Researcher: The target is UPF0102 protein B8X00_00290 from Acetobacter, possibly one domain of it: MVERRLSQQAADVHNIANKCSAQQVPASAAKRARGYESYKRGLAAEEAVCQRLRAAGWSILLQRAKTRRGEIDIVAQNGATICFVEVKQRQTLRGAAECLSVTQSRRLYRAAECLLQSHPYWQYENLRFDLFMLDAQGQMEWLEDIIRQM

The starting design is a 66-residue minibinder: MDERFGELEMSEKTARFYLRKLREEVPGLTAETIAAALASVDEDSDLAWWLRNLLRYARREERRAQ

Structure prediction before any mutation:
């Protein structure tokens, strides 16, 4: 018999997690750009992230890097670490509304592998995947090292 | 490469971030709560993957608090 309190908390978790799933945008949204204004907002968000990365000591290697396995918004390097960065825009940064998707993570990983193969001269000892989330007011959350291989 | 897709896992930092966010919305959240939610989700879904990662780290935190 499920406890009433446990059952309600589990339902709350499920509802929040479902909202995360419903808010996810396909990584390769190759459904052609949704319009010039949306494209311009995307460019501004990426530039803000690049500025934040540079301020933290990262050099930008590539932006909007396309591969046959997907597109990576930013590739940056700091010392021996190369970071593959995704930038997502949200309505708000509150709560757990934005979830990390394994489907998108796999796509990001595949695209990163393509880039490493086409840039064999990049010197690195570590690879990292980061996510930046921005709201409409320009507030930013930086999630470092979001996924790992087992 | 494709044989590793079931092997990708959320990092500890990221799991702690999501646990913190989830606790803000569900006060008193425990590993048991997350496990109960996971039981009602399609095990092959992105949602199940997300909950499994959070569950793993919630359990680690509870063990350390003992």
């Amino acid at each position: 018999m499920v406890e009433r309190r446990l059952s309600q908390q589990a339902a709350d978790v499920h509802n929040i997690a479902n909202k995360c799933s419903a808010q996810q945008v396909p990584a390769s949204a190759a459904k052609r750009a949704r319009g010039y204004e949306s494209y311009k907002r995307g460019l501004a968000a990426e530039e803000a992230v690049c500025q934040r990365l540079r301020a933290a000591g990262w050099s930008i290697l590539l932006q909007r890097a396309k591969t046959r396995r997907g597109e990576i918004d930013i590739v940056a390097q700091n010392g021996a670490t190369i970071c593959f960065v995704e930038v997502k825009q949200r309505q708000t940064l509150r709560g757990a509304a934005e979830c990390l998707s394994v489907t998108q993570s796999r796509r990001l990983y595949r695209a990163a592998e393509c880039l490493l193969q086409s840039h064999p001269y990049w010197q690195y000892e570590n690879l990292r995947f980061d996510l930046f989330m921005l709201d409409a007011q320009g507030q930013m959350e930086w999630l470092e090292d979001i996924i790992r291989q087992m | 490469m494709d044989e590793r897709f079931g092997e990708l896992e959320m990092s500890e930092k990221t799991a702690r971030f999501y646990l913190r966010k989830l606790r803000e919305e569900v006060p008193g959240l425990t590993a048991e709560t997350i496990a109960a939610a996971l039981a009602s989700v399609d095990e092959d879904s992105d949602l199940a993957w997300w909950l499994r990662n959070l569950l793993r780290y919630a359990r680690r935190e509870e063990r350390r608090a003992q």

Where do they meet?

Modeller: A short binder strand pairs with the target backbone around Arg148. The binder's first helix lies against target Met133, Glu141 and Leu143 and the loop from Leu93 to Ser101. Its third helix also reaches that loop, and its second faces the target helix carrying Ala10 and Val13. All structures and binding changes here are computational predictions, not observations.

Researcher: The best design so far is always our reference. What does F17Y do to the starting one?

Modeller: The calculation favors it, so it becomes the reference. Binder Tyr17, in the first helix, rests against target Met133, Glu141 and Leu143 as phenylalanine does, and adds a hydrogen bond to Glu141. The hydroxyl probably helps by supplying a polar partner without sacrificing the ring.

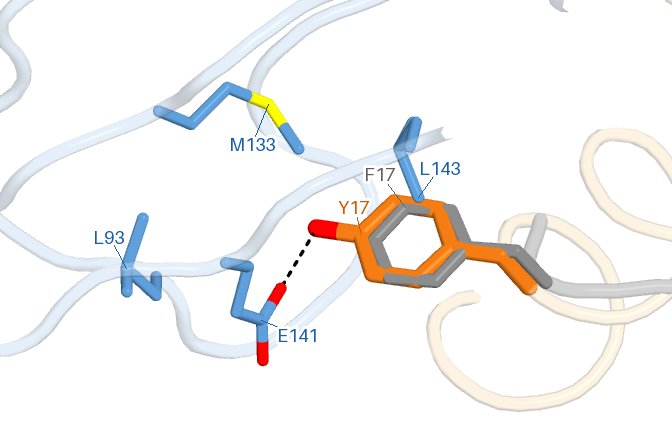
F17Y near target Met133, Glu141 and Leu143, with the old side chain gray, the new one orange and target residues blue. Here and below, any dashes link polar atoms that lie close in one sampled model; a bond that most other predictions lack is treated as absent in the text.

Researcher: And E24K+L47K?

Modeller: The prediction hardly moves, and the reference stays. In the third helix, binder Lys47 keeps leucine's contact with target Ala17 and adds hydrogen bonds to His14 and Asn18. In the first helix, Lys24 loses the glutamate's bond to the target Gly95 backbone. Gain and loss may cancel.

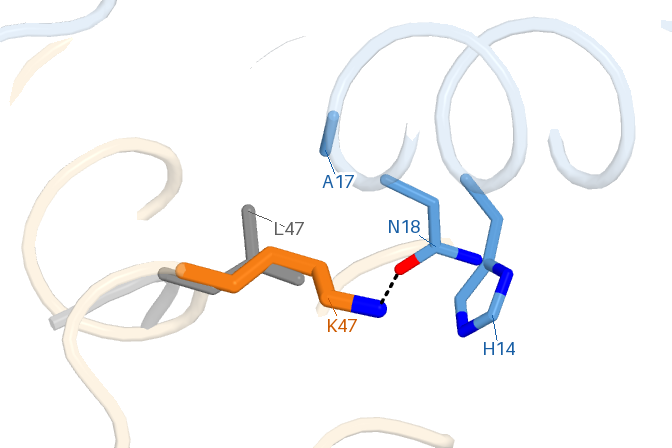
L47K beside target His14, Ala17 and Asn18.

Researcher: What about S11D?

Modeller: It is strongly disfavored, with no reliable bound arrangement predicted. Binder Ser11, just past the strand, hydrogen-bonds to the backbone of target Asp145 and pairs backbones with Ile146. A larger, negative side chain plausibly fits badly so close to that backbone and to acidic Glu144 and Asp145.

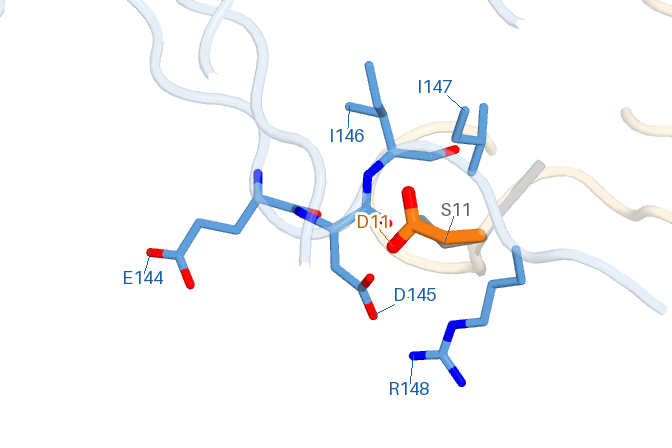
S11D, laid onto the earlier design's pose, near target Glu144, Asp145 and Ile146.

Researcher: How does W49I fare?

Modeller: The calculation heavily disfavors it and cannot place the binder with confidence. Binder Trp49, in the third helix, covers target Leu100, Ser101 and Val102. Isoleucine is also hydrophobic, but it is smaller and branched, and presumably cannot replace that broad, flat surface.

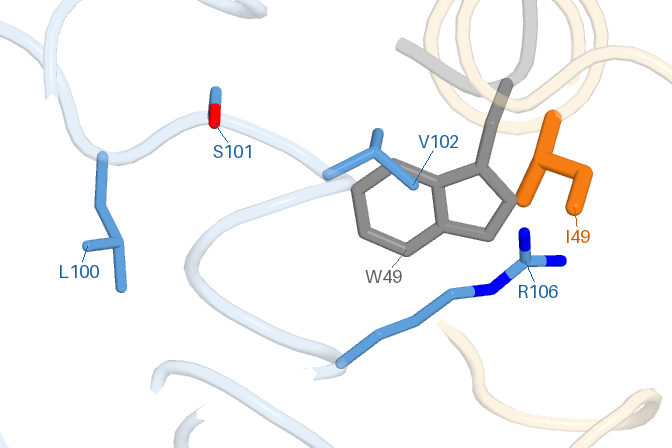
W49I beside target Leu100, Ser101 and Val102.

Researcher: What happens with A36E?

Modeller: It comes out about level and is not kept. Binder Ala36, in the second helix, only grazes target Leu6 and Ala10. Glutamate lies more fully against both and hydrogen-bonds to Ser7. Elsewhere, binder Glu25 loses its bond to the target Ala96 backbone, which may offset the gain.

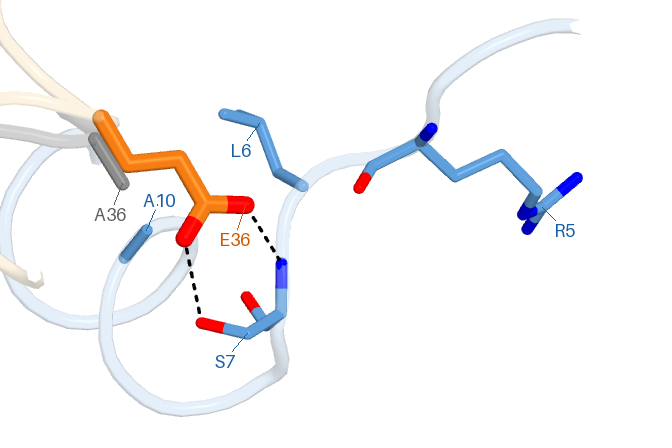
A36E near target Leu6, Ser7 and Ala10.

Researcher: And F5G?

Modeller: The calculation is indifferent, so the reference stands. Binder Phe5, in the loop before the strand, touches target Arg106 and makes a backbone hydrogen bond to Gln149. Glycine holds neither, which suggests those contacts contribute little.

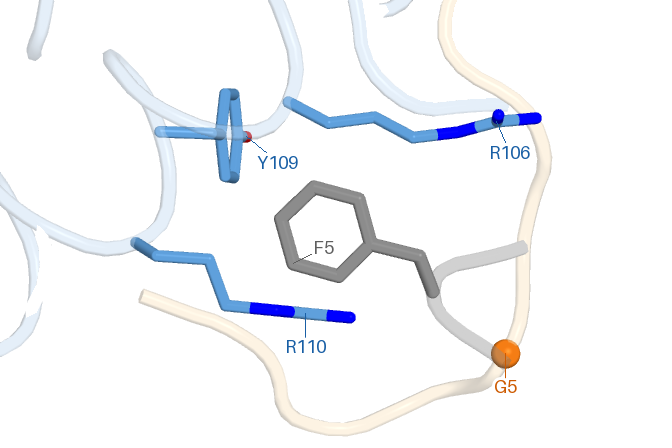
F5G near target Arg106, Tyr109 and Arg110.

Researcher: What does Y17E give?

Modeller: It is sharply disfavored, and the modelled complex becomes unreliable. Glutamate removes the binder's ring from target Met133 and Leu143 and brings a negative charge toward Glu141. Lost hydrophobic contact and repulsion could both contribute, consistent with phenylalanine and tyrosine suiting this spot.

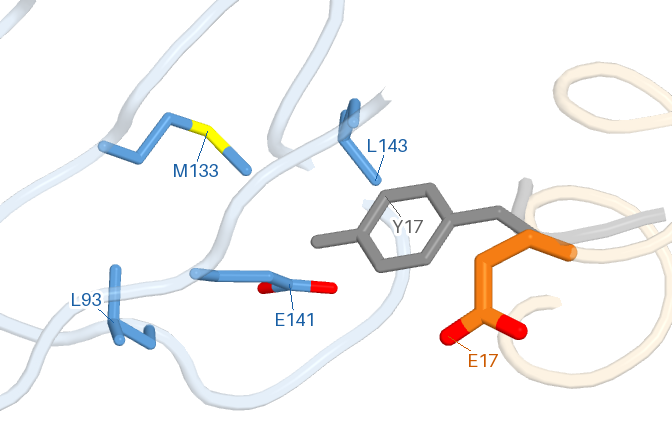
Y17E beside target Met133, Glu141 and Leu143.

Researcher: How about Y18H+R20E?

Modeller: This pair is disfavored by the calculation. Binder Tyr18, in the first helix, lies along target Glu98, Cys99 and Leu100, hydrogen-bonding to the backbones of Glu98 and Leu100. The shorter histidine only brushes that stretch and loses the bonds. Binder position 20 has no lasting target contact either way, so Y18H is the likelier cause, though it is not isolated.

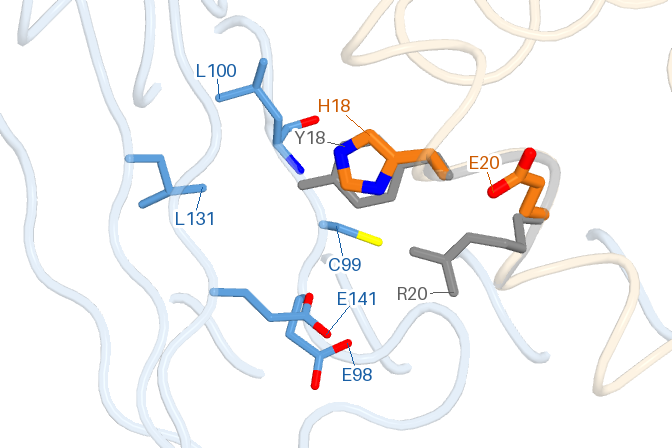
Y18H+R20E with target Glu98, Cys99, Leu100, Leu131 and Glu141.

Researcher: And F5H+L22I?

Modeller: There is no clear change, and neither is kept. Binder His5 touches target Arg110 instead of Arg106 and Gln149, while binder Met1 settles against Tyr109, Glu113 and Leu116. In the first helix, Ile22 keeps leucine's contact with target Ile16 but loses Val13. Position 5 again looks tolerant.

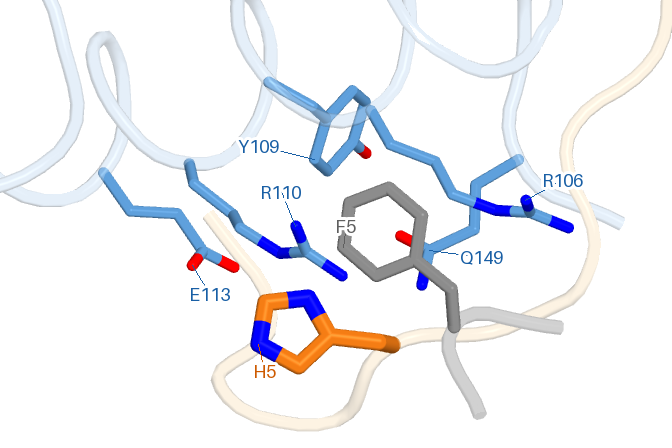
F5H near target Arg106, Arg110 and Gln149.

Researcher: What does W50Q do?

Modeller: It makes little difference, leaving the reference in place. Binder Trp50, in the third helix, spans target Ala17, Ala96 and Cys99. Glutamine instead lies along Cys99, Leu100 and Ser101 and hydrogen-bonds to the backbones of Cys99 and Leu100. Those bonds may compensate for the missing ring.

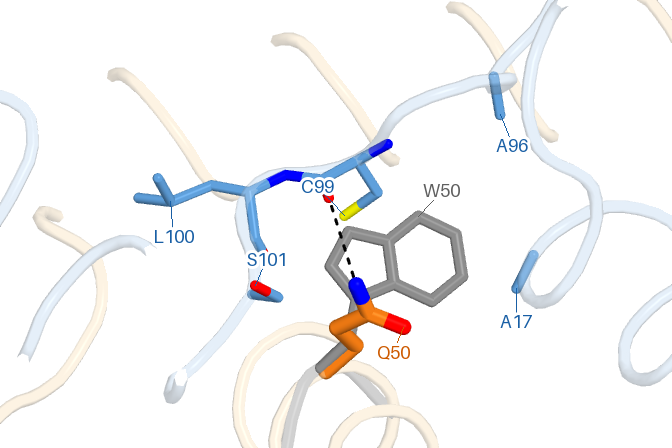
W50Q among target Ala17, Ala96, Cys99, Leu100 and Ser101.

Researcher: What about E9Q+A37H?

Modeller: The calculation disfavors the combination. In the binder strand, Gln9 preserves the backbone pairing with target Arg148 and the contact with Met150, but lacks glutamate's charge near that arginine. In the second helix, Ala37 sits against target Ala10 and Val13, whereas the bulkier histidine meets Val13 and His14. Binder Trp50 also loses target Ala17. Crowding or the lost charge could be responsible.

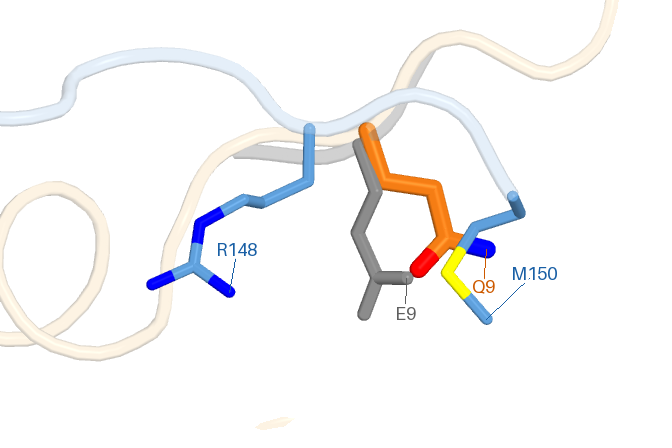
E9Q beside target Arg148 and Met150.

Researcher: And S11A+K21Y?

Modeller: Together they are disfavored. Binder Ala11 keeps the backbone pairing with target Ile146 but cannot make serine's bond to Asp145. Tyr21, in the first helix, adds contact with target Ile16 and Ala97 and a bond to the Gly95 backbone, but gives up lysine's salt bridge to Glu141 and bond to the Leu93 backbone. Binder Tyr17 loses its Glu141 bond too. These polar losses probably outweigh the gains, though neither edit can be singled out.

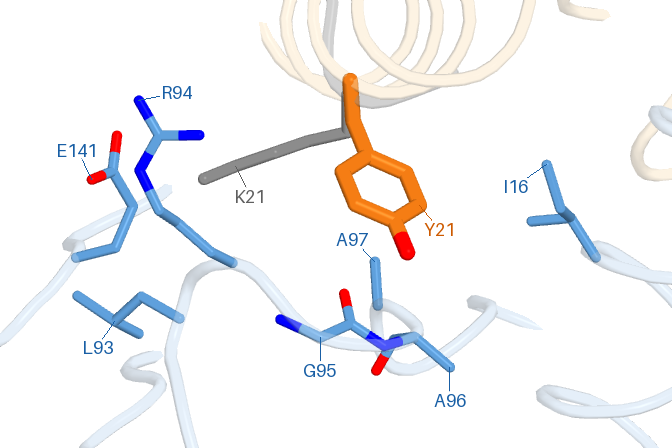
K21Y near target Ile16, Leu93, Gly95, Ala97 and Glu141.

Researcher: How does L47A turn out?

Modeller: It is favored by the calculation and joins F17Y in the reference. Binder Ala47 still touches target Ala17, and its backbone now hydrogen-bonds to Ser21. Binder Thr33 and Ala37 gain contact with target Ala10 and His14, respectively, although Tyr18 loses Glu98. A small side chain may let the helices settle closer, which would also fit the lack of gain from the variant with long Lys47.

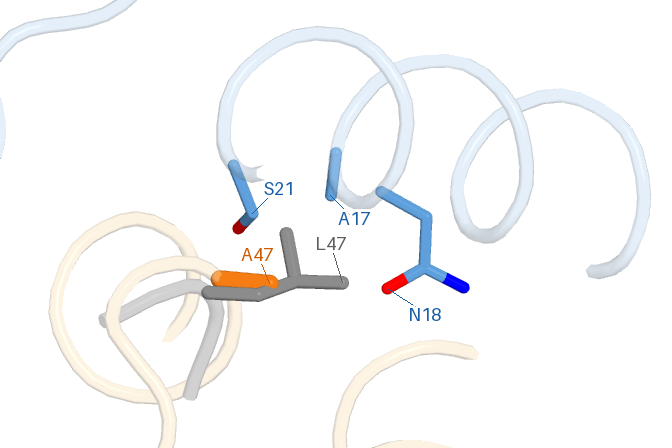
L47A beside target Ala17, Asn18 and Ser21.

Researcher: What about A36E+D46N?

Modeller: The calculation favors this pair, and both enter the reference. Binder Glu36 makes firmer contact with target Ala10 than alanine does. In the third helix, Asn46 trades aspartate's hydrogen bond to target Ser101 for simple contact, keeps its bonds to Thr103 and adds one to the Val102 backbone. An amide can donate as well as accept hydrogen bonds, which may suit this spot. A36E alone is neutral on an earlier reference, hinting at D46N, but that edit never appears alone.

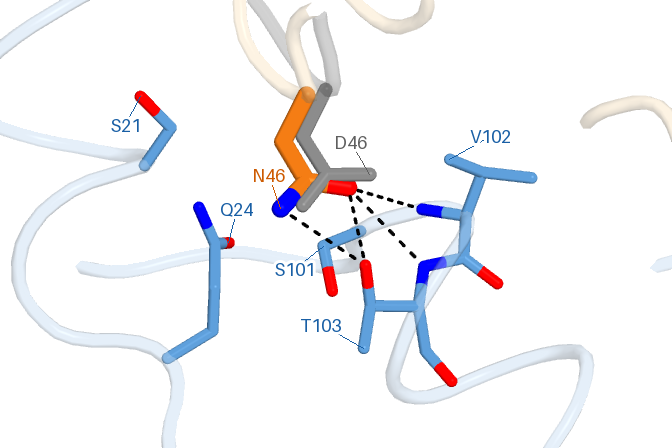
D46N near target Ser101, Val102 and Thr103.

Researcher: And G6Y?

Modeller: The result is essentially unchanged, so glycine stays. Binder Gly6, in the loop before the strand, has no persistent target contact. Tyrosine reaches target Tyr109, Glu113 and Gln149 and hydrogen-bonds to Glu113. The contacts do not explain why this brings no predicted benefit.

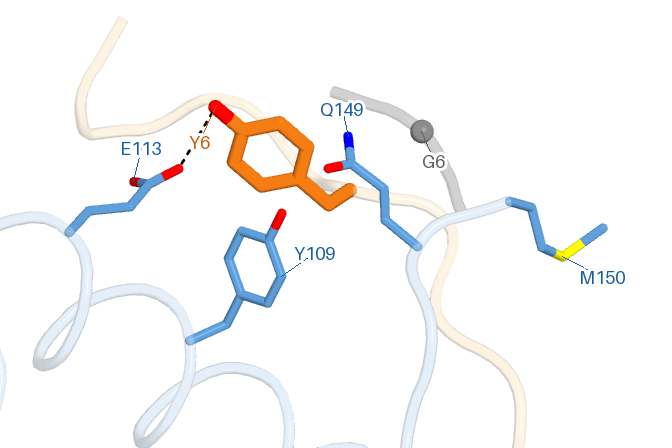
G6Y beside target Tyr109, Glu113 and Gln149.

Researcher: What does L29V+L54I do?

Modeller: It is neither favored nor disfavored, and the reference holds. Binder position 29, in the loop between the first two helices, only skims target Gln9 and Val13 with either side chain. Position 54, in the third helix, stays clear of the target. These conservative swaps seem too peripheral to matter.

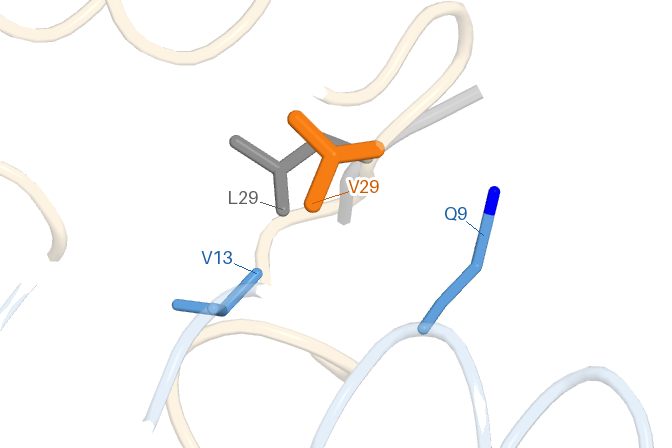
L29V near target Gln9 and Val13.

Researcher: Which design is best overall?

Modeller: The one carrying F17Y+A36E+D46N+L47A, which the calculation favors over the start by a wide margin, with a confidently predicted interface: MDERFGELEMSEKTARYYLRKLREEVPGLTAETIAEALASVDEDSNAAWWLRNLLRYARREERRAQ

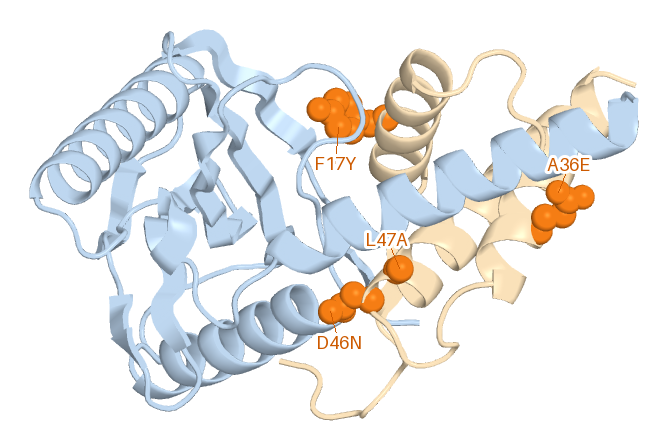
The whole final complex, with the target pale blue, the binder pale orange and side chains that differ from the start as orange spheres.

Researcher: So what does this target want from a binder?

Modeller: The predictions favor an aromatic ring at binder position 17 against target Met133 and Leu143, preferably tyrosine, which also bonds to Glu141. They favor broad Trp49 over target Leu100 to Val102, and small, uncharged Ser11 where the binder's backbone pairing ends at Ile146. Paired edits suggest, less firmly, keeping binder Tyr18 along the target loop, Lys21 opposite Glu141, and Glu9 and Ala37 as they are.

Facing target Ala17, the calculation prefers a small alanine at binder position 47. It also favors Asn46, bonded to target Val102 and Thr103, in combination with Glu36. Binder positions 5, 6 and 50 tolerate the changes tried, and extra contacts alone do not ensure better predicted binding. The clearest things to avoid are acidic side chains at binder positions 11 and 17, both near target acids, and replacing the ring at 49 with a smaller, branched side chain.